Client: The target is an NADPH-dependent FMN reductase from Bacteroidota.

Target sequence: MPDIVMISGSPEEKSKSHNVLKTIQQQFQYAELTTKLYSVRNFPAEDILYGQYNSSAFDELKYDISEAHTIIIGTPIYKGAYTGILKALLDLLPQYALRGKRLLPIATAGSMAHLLAIDFAIKPLLSVLGSSEILPGIYIPDENWEKKDSGENVLGESIKNRLNRAIEDIVMFHQKIAG

Starting minibinder: SDDLTEEENEALLRRFHRRMTEIMFSGRGDQIDELLSDGDGELSEDFTEEDRDLFRRARRYLRRKRQ

Here is the predicted structure of the unmutated complex.
Amino acid sequence: MPDIVMISGSPEEKSKSHNVLKTIQQQFQYAELTTKLYSVRNFPAEDILYGQYNSSAFDELKYDISEAHTIIIGTPIYKGAYTGILKALLDLLPQYALRGKRLLPIATAGSMAHLLAIDFAIKPLLSVLGSSEILPGIYIPDENWEKKDSGENVLGESIKNRLNRAIEDIVMFHQKIAG
Amino acid sequence: SDDLTEEENEALLRRFHRRMTEIMFSGRGDQIDELLSDGDGELSEDFTEEDRDLFRRARRYLRRKRQ
């Protein structure tokens, strides 16, 4: 049973938002926290898109969400909001599935033009699912990625500081409930 | 003499996570195990003995708390 459930909403195999979640997952594992990372790509697409809410493919996800204290949702911004397939997956969750959970939304986008997507699309959806504690979201536009001399893309200092603050909050919360 | 207060352990964990975020998102995440190894091997150029000490102390504290 995981301490933290992470949900990746990118339909694409190569995804900046998914890679952020994978990196955070490794960091939590080094902090001795148990994690599960679910991608929309890892479920049968027809079951998601045609609303097969009774499919056994979603049983583990639903159970892990019910047991976890923290949920992290990462998505690219498509058309000013979360991806359609992420919404379709979340539509399959029970009513109030996020009640009592701490939520961290993370969004990647091509520019700052969709900065409000967290506040006006993602957070309202999480609230309908029952969440009462939504941490400040992390919005990562392409301009906050820096290219190193090696050609590798890395996050700039401003975003790393915001991300670290969110990670510290999550880790300190879990240390308190473990003790 | 090595027992830390709750406040000191929280500060240790905050330093640990801040440093880890810097390493992981600067493209060097594959080198974290170097800092956590039990050996005294030479560290990569960007790491210091202070980094090694920080990571080992944090892991030790976290593992004891888990038990």

Consultant: All structures and binding changes discussed here are computed predictions, with no measurement to confirm them.

Client: How does a binder mutant with Leu13Lys, Met20Asn and Glu22Met fare?

Consultant: Predicted binding is far weaker. In the parent's first helix, Leu13 rests against target Met172 and Gln175, Met20 lies against target Gln27 and Tyr30, and Glu22 grazes target Lys160. The mutant has no reliable placement. Making hydrophobic contact residues polar may be the cause, though the mutations cannot be judged separately.

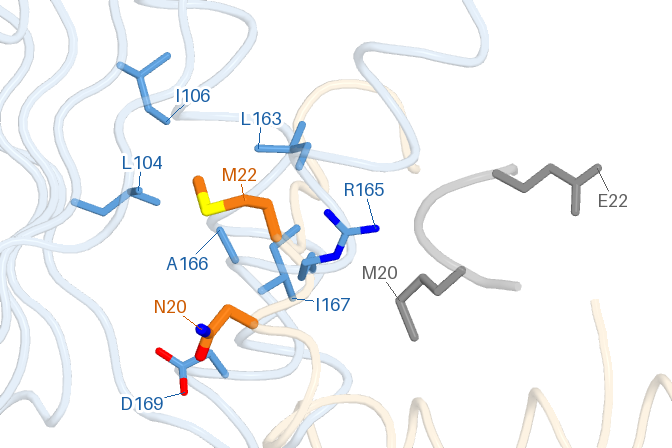
Met20Asn and Glu22Met overlaid on the parent's pose, with old side chains gray, new ones orange and target residues, including Leu163, Arg165 and Ile167, blue. The close-ups each come from a single predicted structure, whose polar contacts are dashed; a bond that most other predictions lack is treated as absent in the text.

Client: What about Thr21Val, Phe25Leu and Ser26Asn?

Consultant: That is a large predicted loss, with no clear binding arrangement. Binder Thr21 hydrogen-bonds to target Gln27 and Asn164, which valine's side chain cannot do. Binder Phe25 sits in a pocket including target Val20, Ile24, Leu155 and Leu163, which leucine may underfill. In the following loop, binder Ser26 hydrogen-bonds to target Lys160. Any of these changes could contribute.

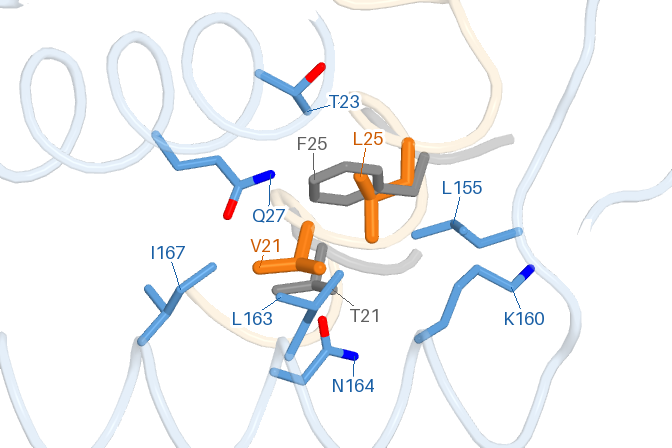
Phe25Leu and Thr21Val with target residues including Gln27, Leu155, Leu163 and Asn164.

Client: And Phe16Leu alone?

Consultant: It comes out far behind in the prediction. Binder Phe16 only brushes target Tyr30, so its contacts don't explain why the mutant lacks a settled pose. The ring might support the binder's own fold.

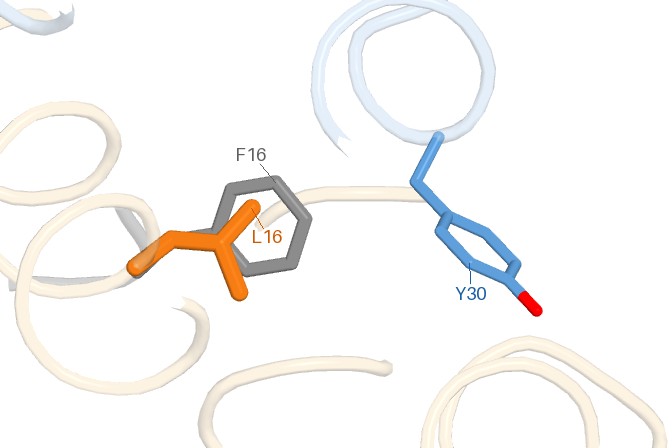
Phe16Leu overlaid on the parent's pose, with target Tyr30.

Client: What do Asp33Ser, Leu62His and Arg63Lys do together?

Consultant: They are predicted to impair binding. In the binder's second helix, Ser33 drops aspartate's hydrogen bond to target Tyr30. In its third, His62 stays against target Ala31 and Glu32 and adds a hydrogen bond to Gln175, while Lys63 loses arginine's salt bridge to that glutamate. Binder Arg14 and His17 also lose contacts, so the cost may be spread out.

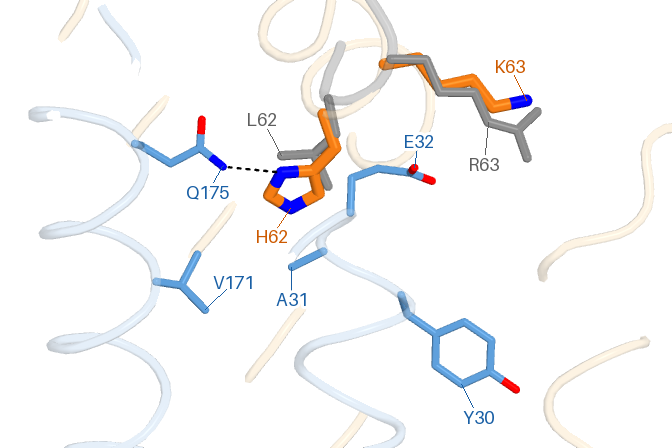
Leu62His and Arg63Lys with target residues including Ala31, Glu32 and Gln175.

Client: What happens with Leu13Asp?

Consultant: Predicted binding is much weaker, and the mutant's placement is uncertain. A short, charged aspartate is probably a poor substitute for leucine against the target's nonpolar Met172.

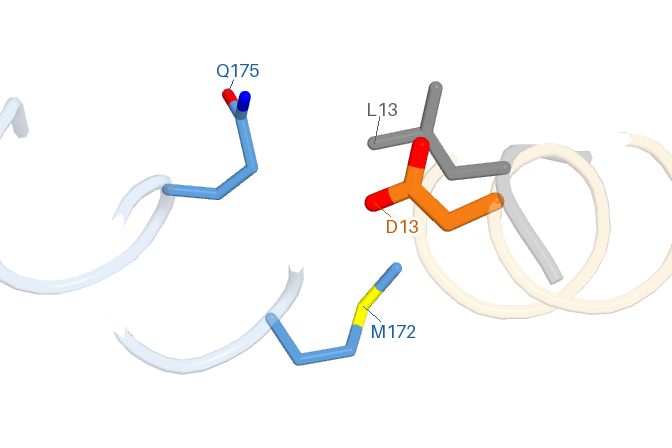
Leu13Asp overlaid on the parent's pose, with target Met172 and Gln175.

Client: And Leu62Phe?

Consultant: It brings a predicted loss. Binder Leu62 fits against target Ala31 and Glu32, where a rigid ring may be too bulky, though there is no dependable mutant pose to confirm that.

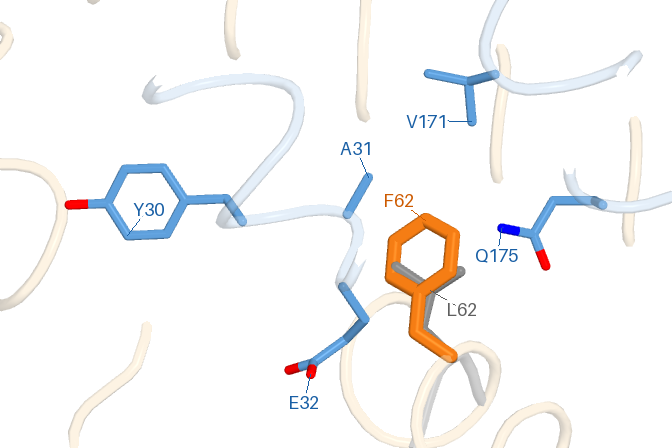
Leu62Phe with target residues including Ala31, Glu32 and Val171.

Client: How about Arg18Glu, Ser26Glu and Gly27Ala?

Consultant: This mutant falls far behind in the prediction and has no well-defined pose. Binder Arg18 forms a salt bridge with target Glu168, while binder Ser26 bonds to target Lys160 and binder Gly27 skims target Glu152 and Val154. The added negative charges may be repelled, or the loop may need glycine's flexibility.

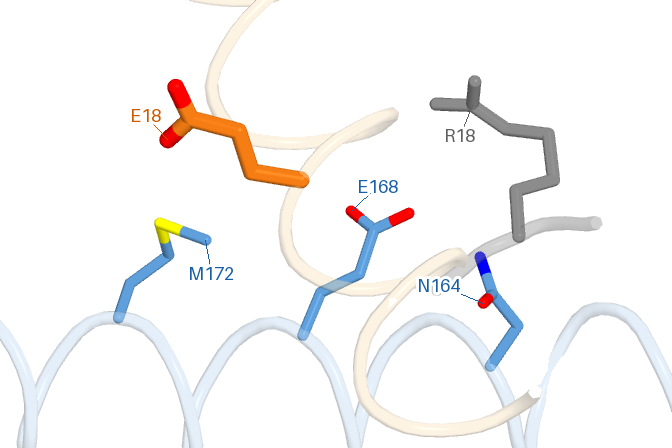
Arg18Glu overlaid on the parent's pose, with target Asn164, Glu168 and Met172.

Client: What does Leu13Trp give?

Consultant: A large predicted loss, with no trustworthy pose. Since both aspartate and tryptophan fare badly, the spot beside target Met172 and Gln175 seems to favor leucine's moderate size as well as its nonpolar character.

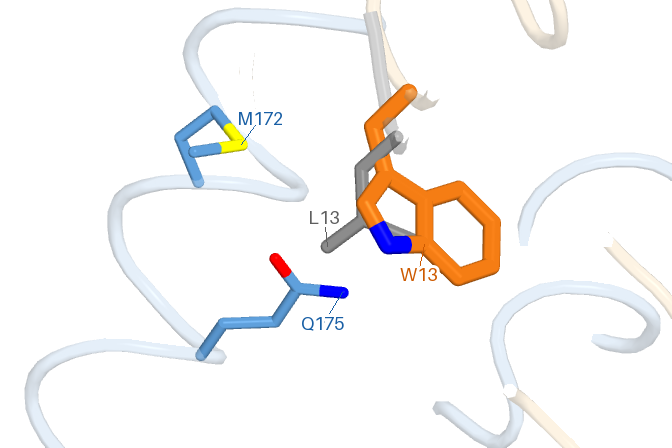
Leu13Trp with target Met172 and Gln175.

Client: And Arg14Gln, Leu36Lys and Leu62Glu?

Consultant: They are predicted to impair binding severely, leaving the pose unresolved. Glutamine cannot keep binder Arg14's salt bridge to target Glu168. Charges also replace the leucines lying against target Tyr30, Ala31 and Glu32, and binder Glu62 may repel that last residue. Their separate effects are unknown.

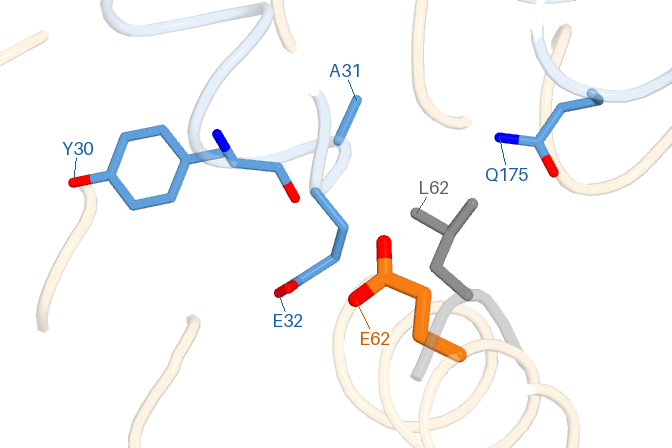
Leu62Glu overlaid on the parent's pose, with target Tyr30, Ala31, Glu32 and Gln175.

Client: What about Glu10Gln?

Consultant: Predicted binding is weaker. Binder Glu10 leans on target Met172, whereas glutamine only grazes it, and binder Arg14 loses its contact there too. Poorer coverage of that methionine may outweigh new packing between binder Arg66 and target Glu32. The starting design is still the parent.

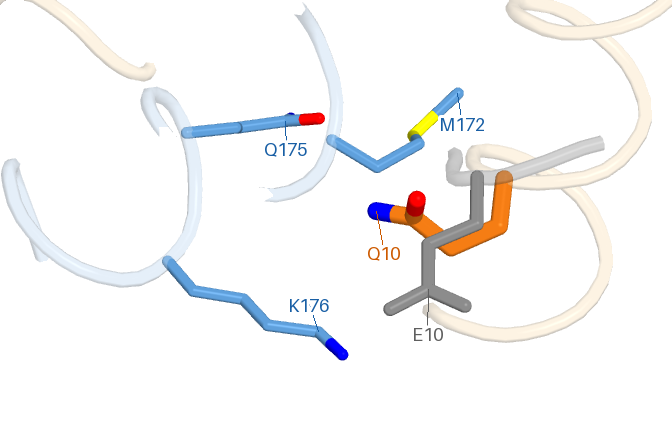
Glu10Gln with target Met172, Gln175 and Lys176.

Client: How does Asp33Ala fare?

Consultant: It gives a predicted gain and becomes the parent. Alanine gives up the hydrogen bond to target Tyr30 and hardly reaches that residue. Binder Arg66 gains packing against target Glu32, while binder Thr21 loses its bond to target Asn164. These contacts don't readily explain the gain; alanine may stabilize the second helix.

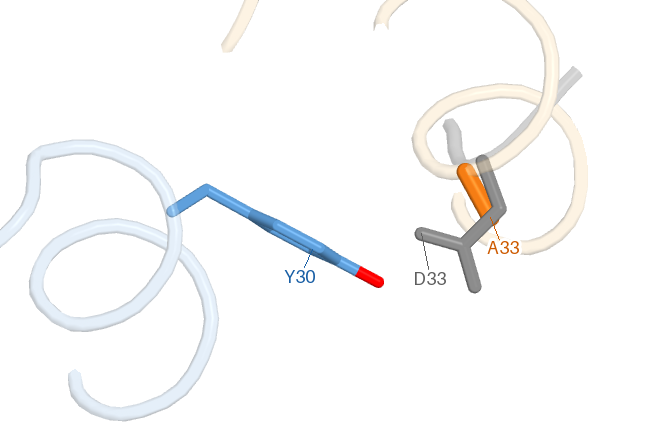
Asp33Ala with target Tyr30.

Client: What about Arg18Met, Glu22Arg and Leu36Met on that parent?

Consultant: The mutant comes out behind in the prediction. Binder Arg22 turns a like-charge approach to target Glu157 into a salt bridge, and binder Met36 keeps the contact with target Tyr30. However, binder Met18 loses the bridge to target Glu168, and binder Glu10 slips off target Met172. Which change dominates is unclear.

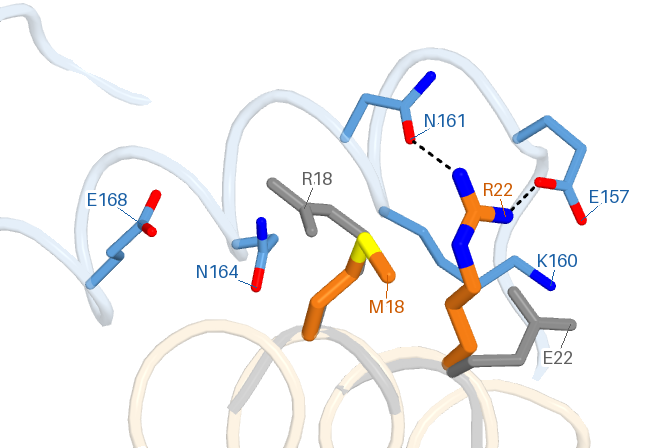
Arg18Met and Glu22Arg with target residues including Glu157, Asn164 and Glu168.

Client: And His17Leu?

Consultant: It is predicted to improve binding, and it joins Asp33Ala in the parent. Histidine touches target Ala31 and Val171 and has a backbone hydrogen bond with Gln27; leucine instead settles against target Glu168 and Val171. A nonpolar side chain plausibly suits that valine better. Binder Leu13 now reaches it too, and binder Thr21 regains its bond to target Asn164, although binder Phe25 loses touch with target Val20.

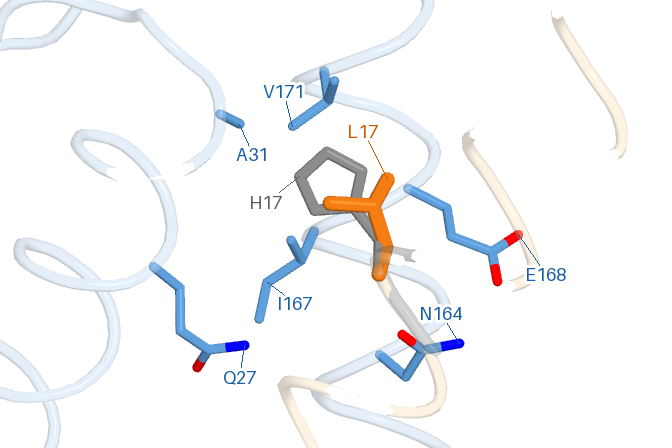
His17Leu with target residues including Gln27, Ala31, Glu168 and Val171.

Client: What does Arg18Lys do?

Consultant: Predicted binding is about the same, so the parent stays. Lysine retains the packing and backbone hydrogen bond with target Asn164 but loses the salt bridge to target Glu168, suggesting that this bridge adds little.

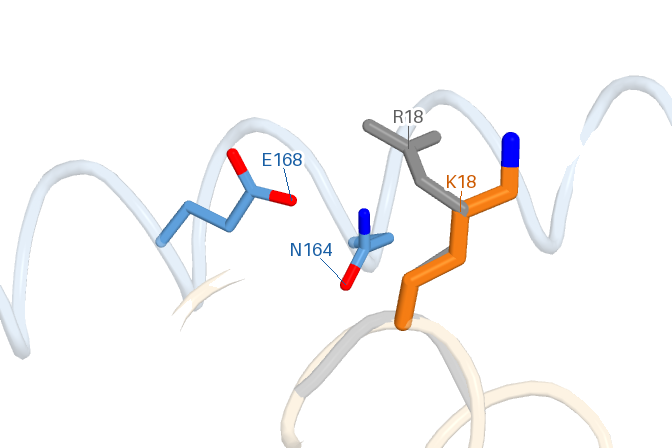
Arg18Lys with target Asn164 and Glu168.

Client: How about Phe25Trp, Arg28Leu and Leu36Ala?

Consultant: Predicted binding is stronger, and all three enter the parent. Binder Trp25 keeps the backbone hydrogen bond to target Leu155 and most of the pocket contacts, trading target Ile24 for Val20 and Trp145. It also hydrogen-bonds to target Gln27, which phenylalanine's ring cannot do.

Binder Leu28 brushes target Glu152, where arginine has no lasting contact, and binder Ala36 still meets target Tyr30. Elsewhere, binder Phe16 reaches target Ala31, and binder Arg59 bonds to target Tyr30's backbone and pairs with Glu32. The larger ring is an appealing explanation, but no mutant isolates it.

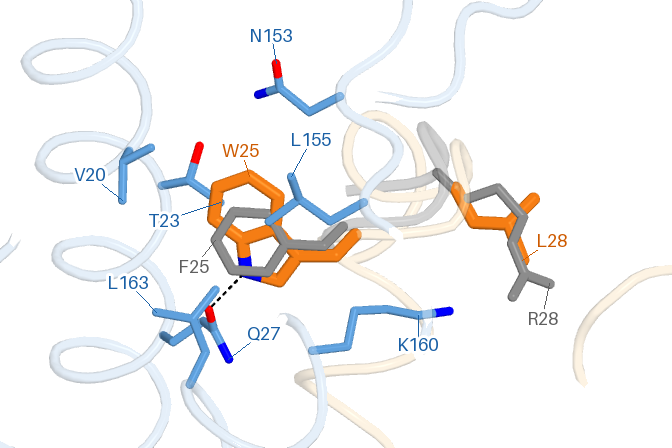
Phe25Trp and Arg28Leu with target residues including Val20, Gln27, Leu155 and Leu163.

Client: And Met20Gly?

Consultant: The predicted loss is large, and no convincing pose emerges. Glycine removes the side chain covering target Gln27 and Tyr30, and it may also loosen the binder's first helix.

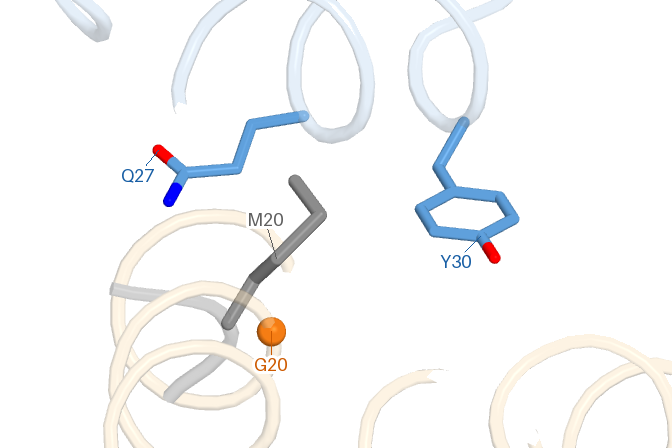
Met20Gly with target Gln27 and Tyr30.

Client: What happens with Arg18Thr?

Consultant: It comes out roughly level in the prediction and is not kept. Threonine hydrogen-bonds to target Asn164 and Glu168 in place of arginine's backbone bond and salt bridge, again suggesting that positive charge is optional here.

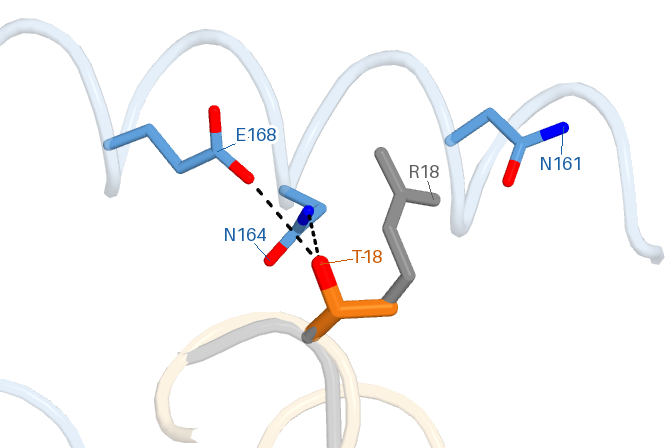
Arg18Thr with target Asn161, Asn164 and Glu168.

Client: And Ser26Asn alone?

Consultant: Predicted binding is essentially unchanged, so serine stays. Asparagine keeps the hydrogen bond to target Lys160 and adds packing there. Binder Gly27 gains a backbone bond to target Asn153, while binder Leu13 loses target Val171. This hints that Thr21Val or Phe25Leu drives the loss in the earlier combination, although the parent differs.

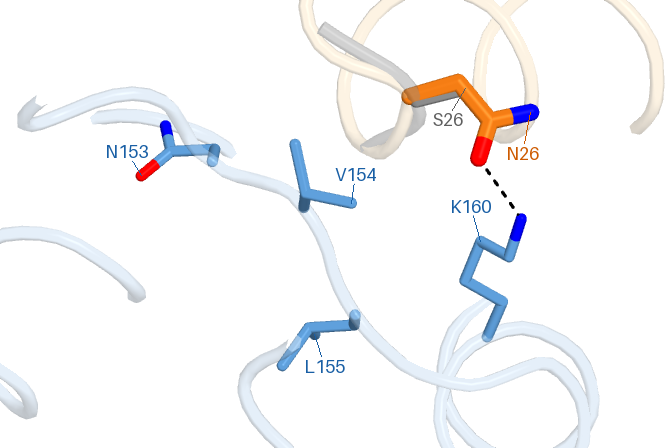
Ser26Asn with target Asn153, Val154, Leu155 and Lys160.

Client: Which design is best overall?

Consultant: The one carrying His17Leu, Phe25Trp, Arg28Leu, Asp33Ala and Leu36Ala, whose predicted binding is far stronger than the starting design's.

Final sequence: SDDLTEEENEALLRRFLRRMTEIMWSGLGDQIAELASDGDGELSEDFTEEDRDLFRRARRYLRRKRQ

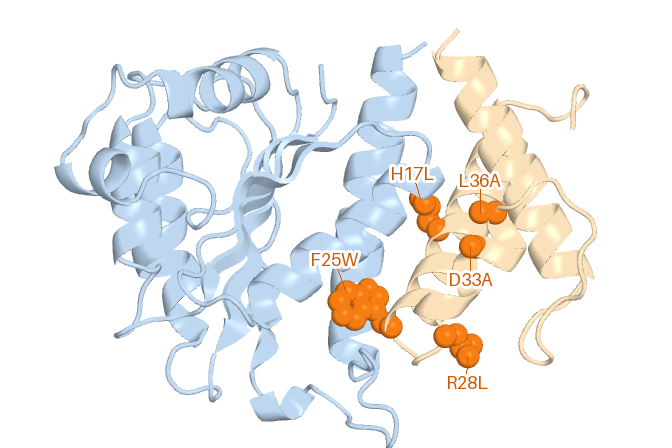
The final complex, with the target pale blue, the binder pale orange and side chains that differ from the start as orange spheres.

Client: So what does this target want from a binder?

Consultant: The predictions favor a first helix with well-fitted hydrophobic side chains: Leu13 and Leu17 around target Val171 and Met172, Met20 against target Gln27 and Tyr30, and an aromatic Phe16 beside target Ala31. They also appear to favor a large ring at binder position 25, in the pocket lined by target Val20, Leu155 and Leu163.

Polar contacts surround that core in the favored model. Binder Thr21 bonds to target Gln27 and Asn164, binder Arg14 pairs with target Glu168, and binder Arg59 and Arg63 pair with target Glu32, though none is tested alone. Alanine is preferred to aspartate at binder position 33 and is accommodated at 36, while positions 18 and 26 accept some other polar residues.

The predictions argue against aspartate or tryptophan at binder position 13, leucine at 16, glycine at 20, glutamine at 10 and phenylalanine at 62. They also suggest caution about putting charges on the hydrophobic contact face.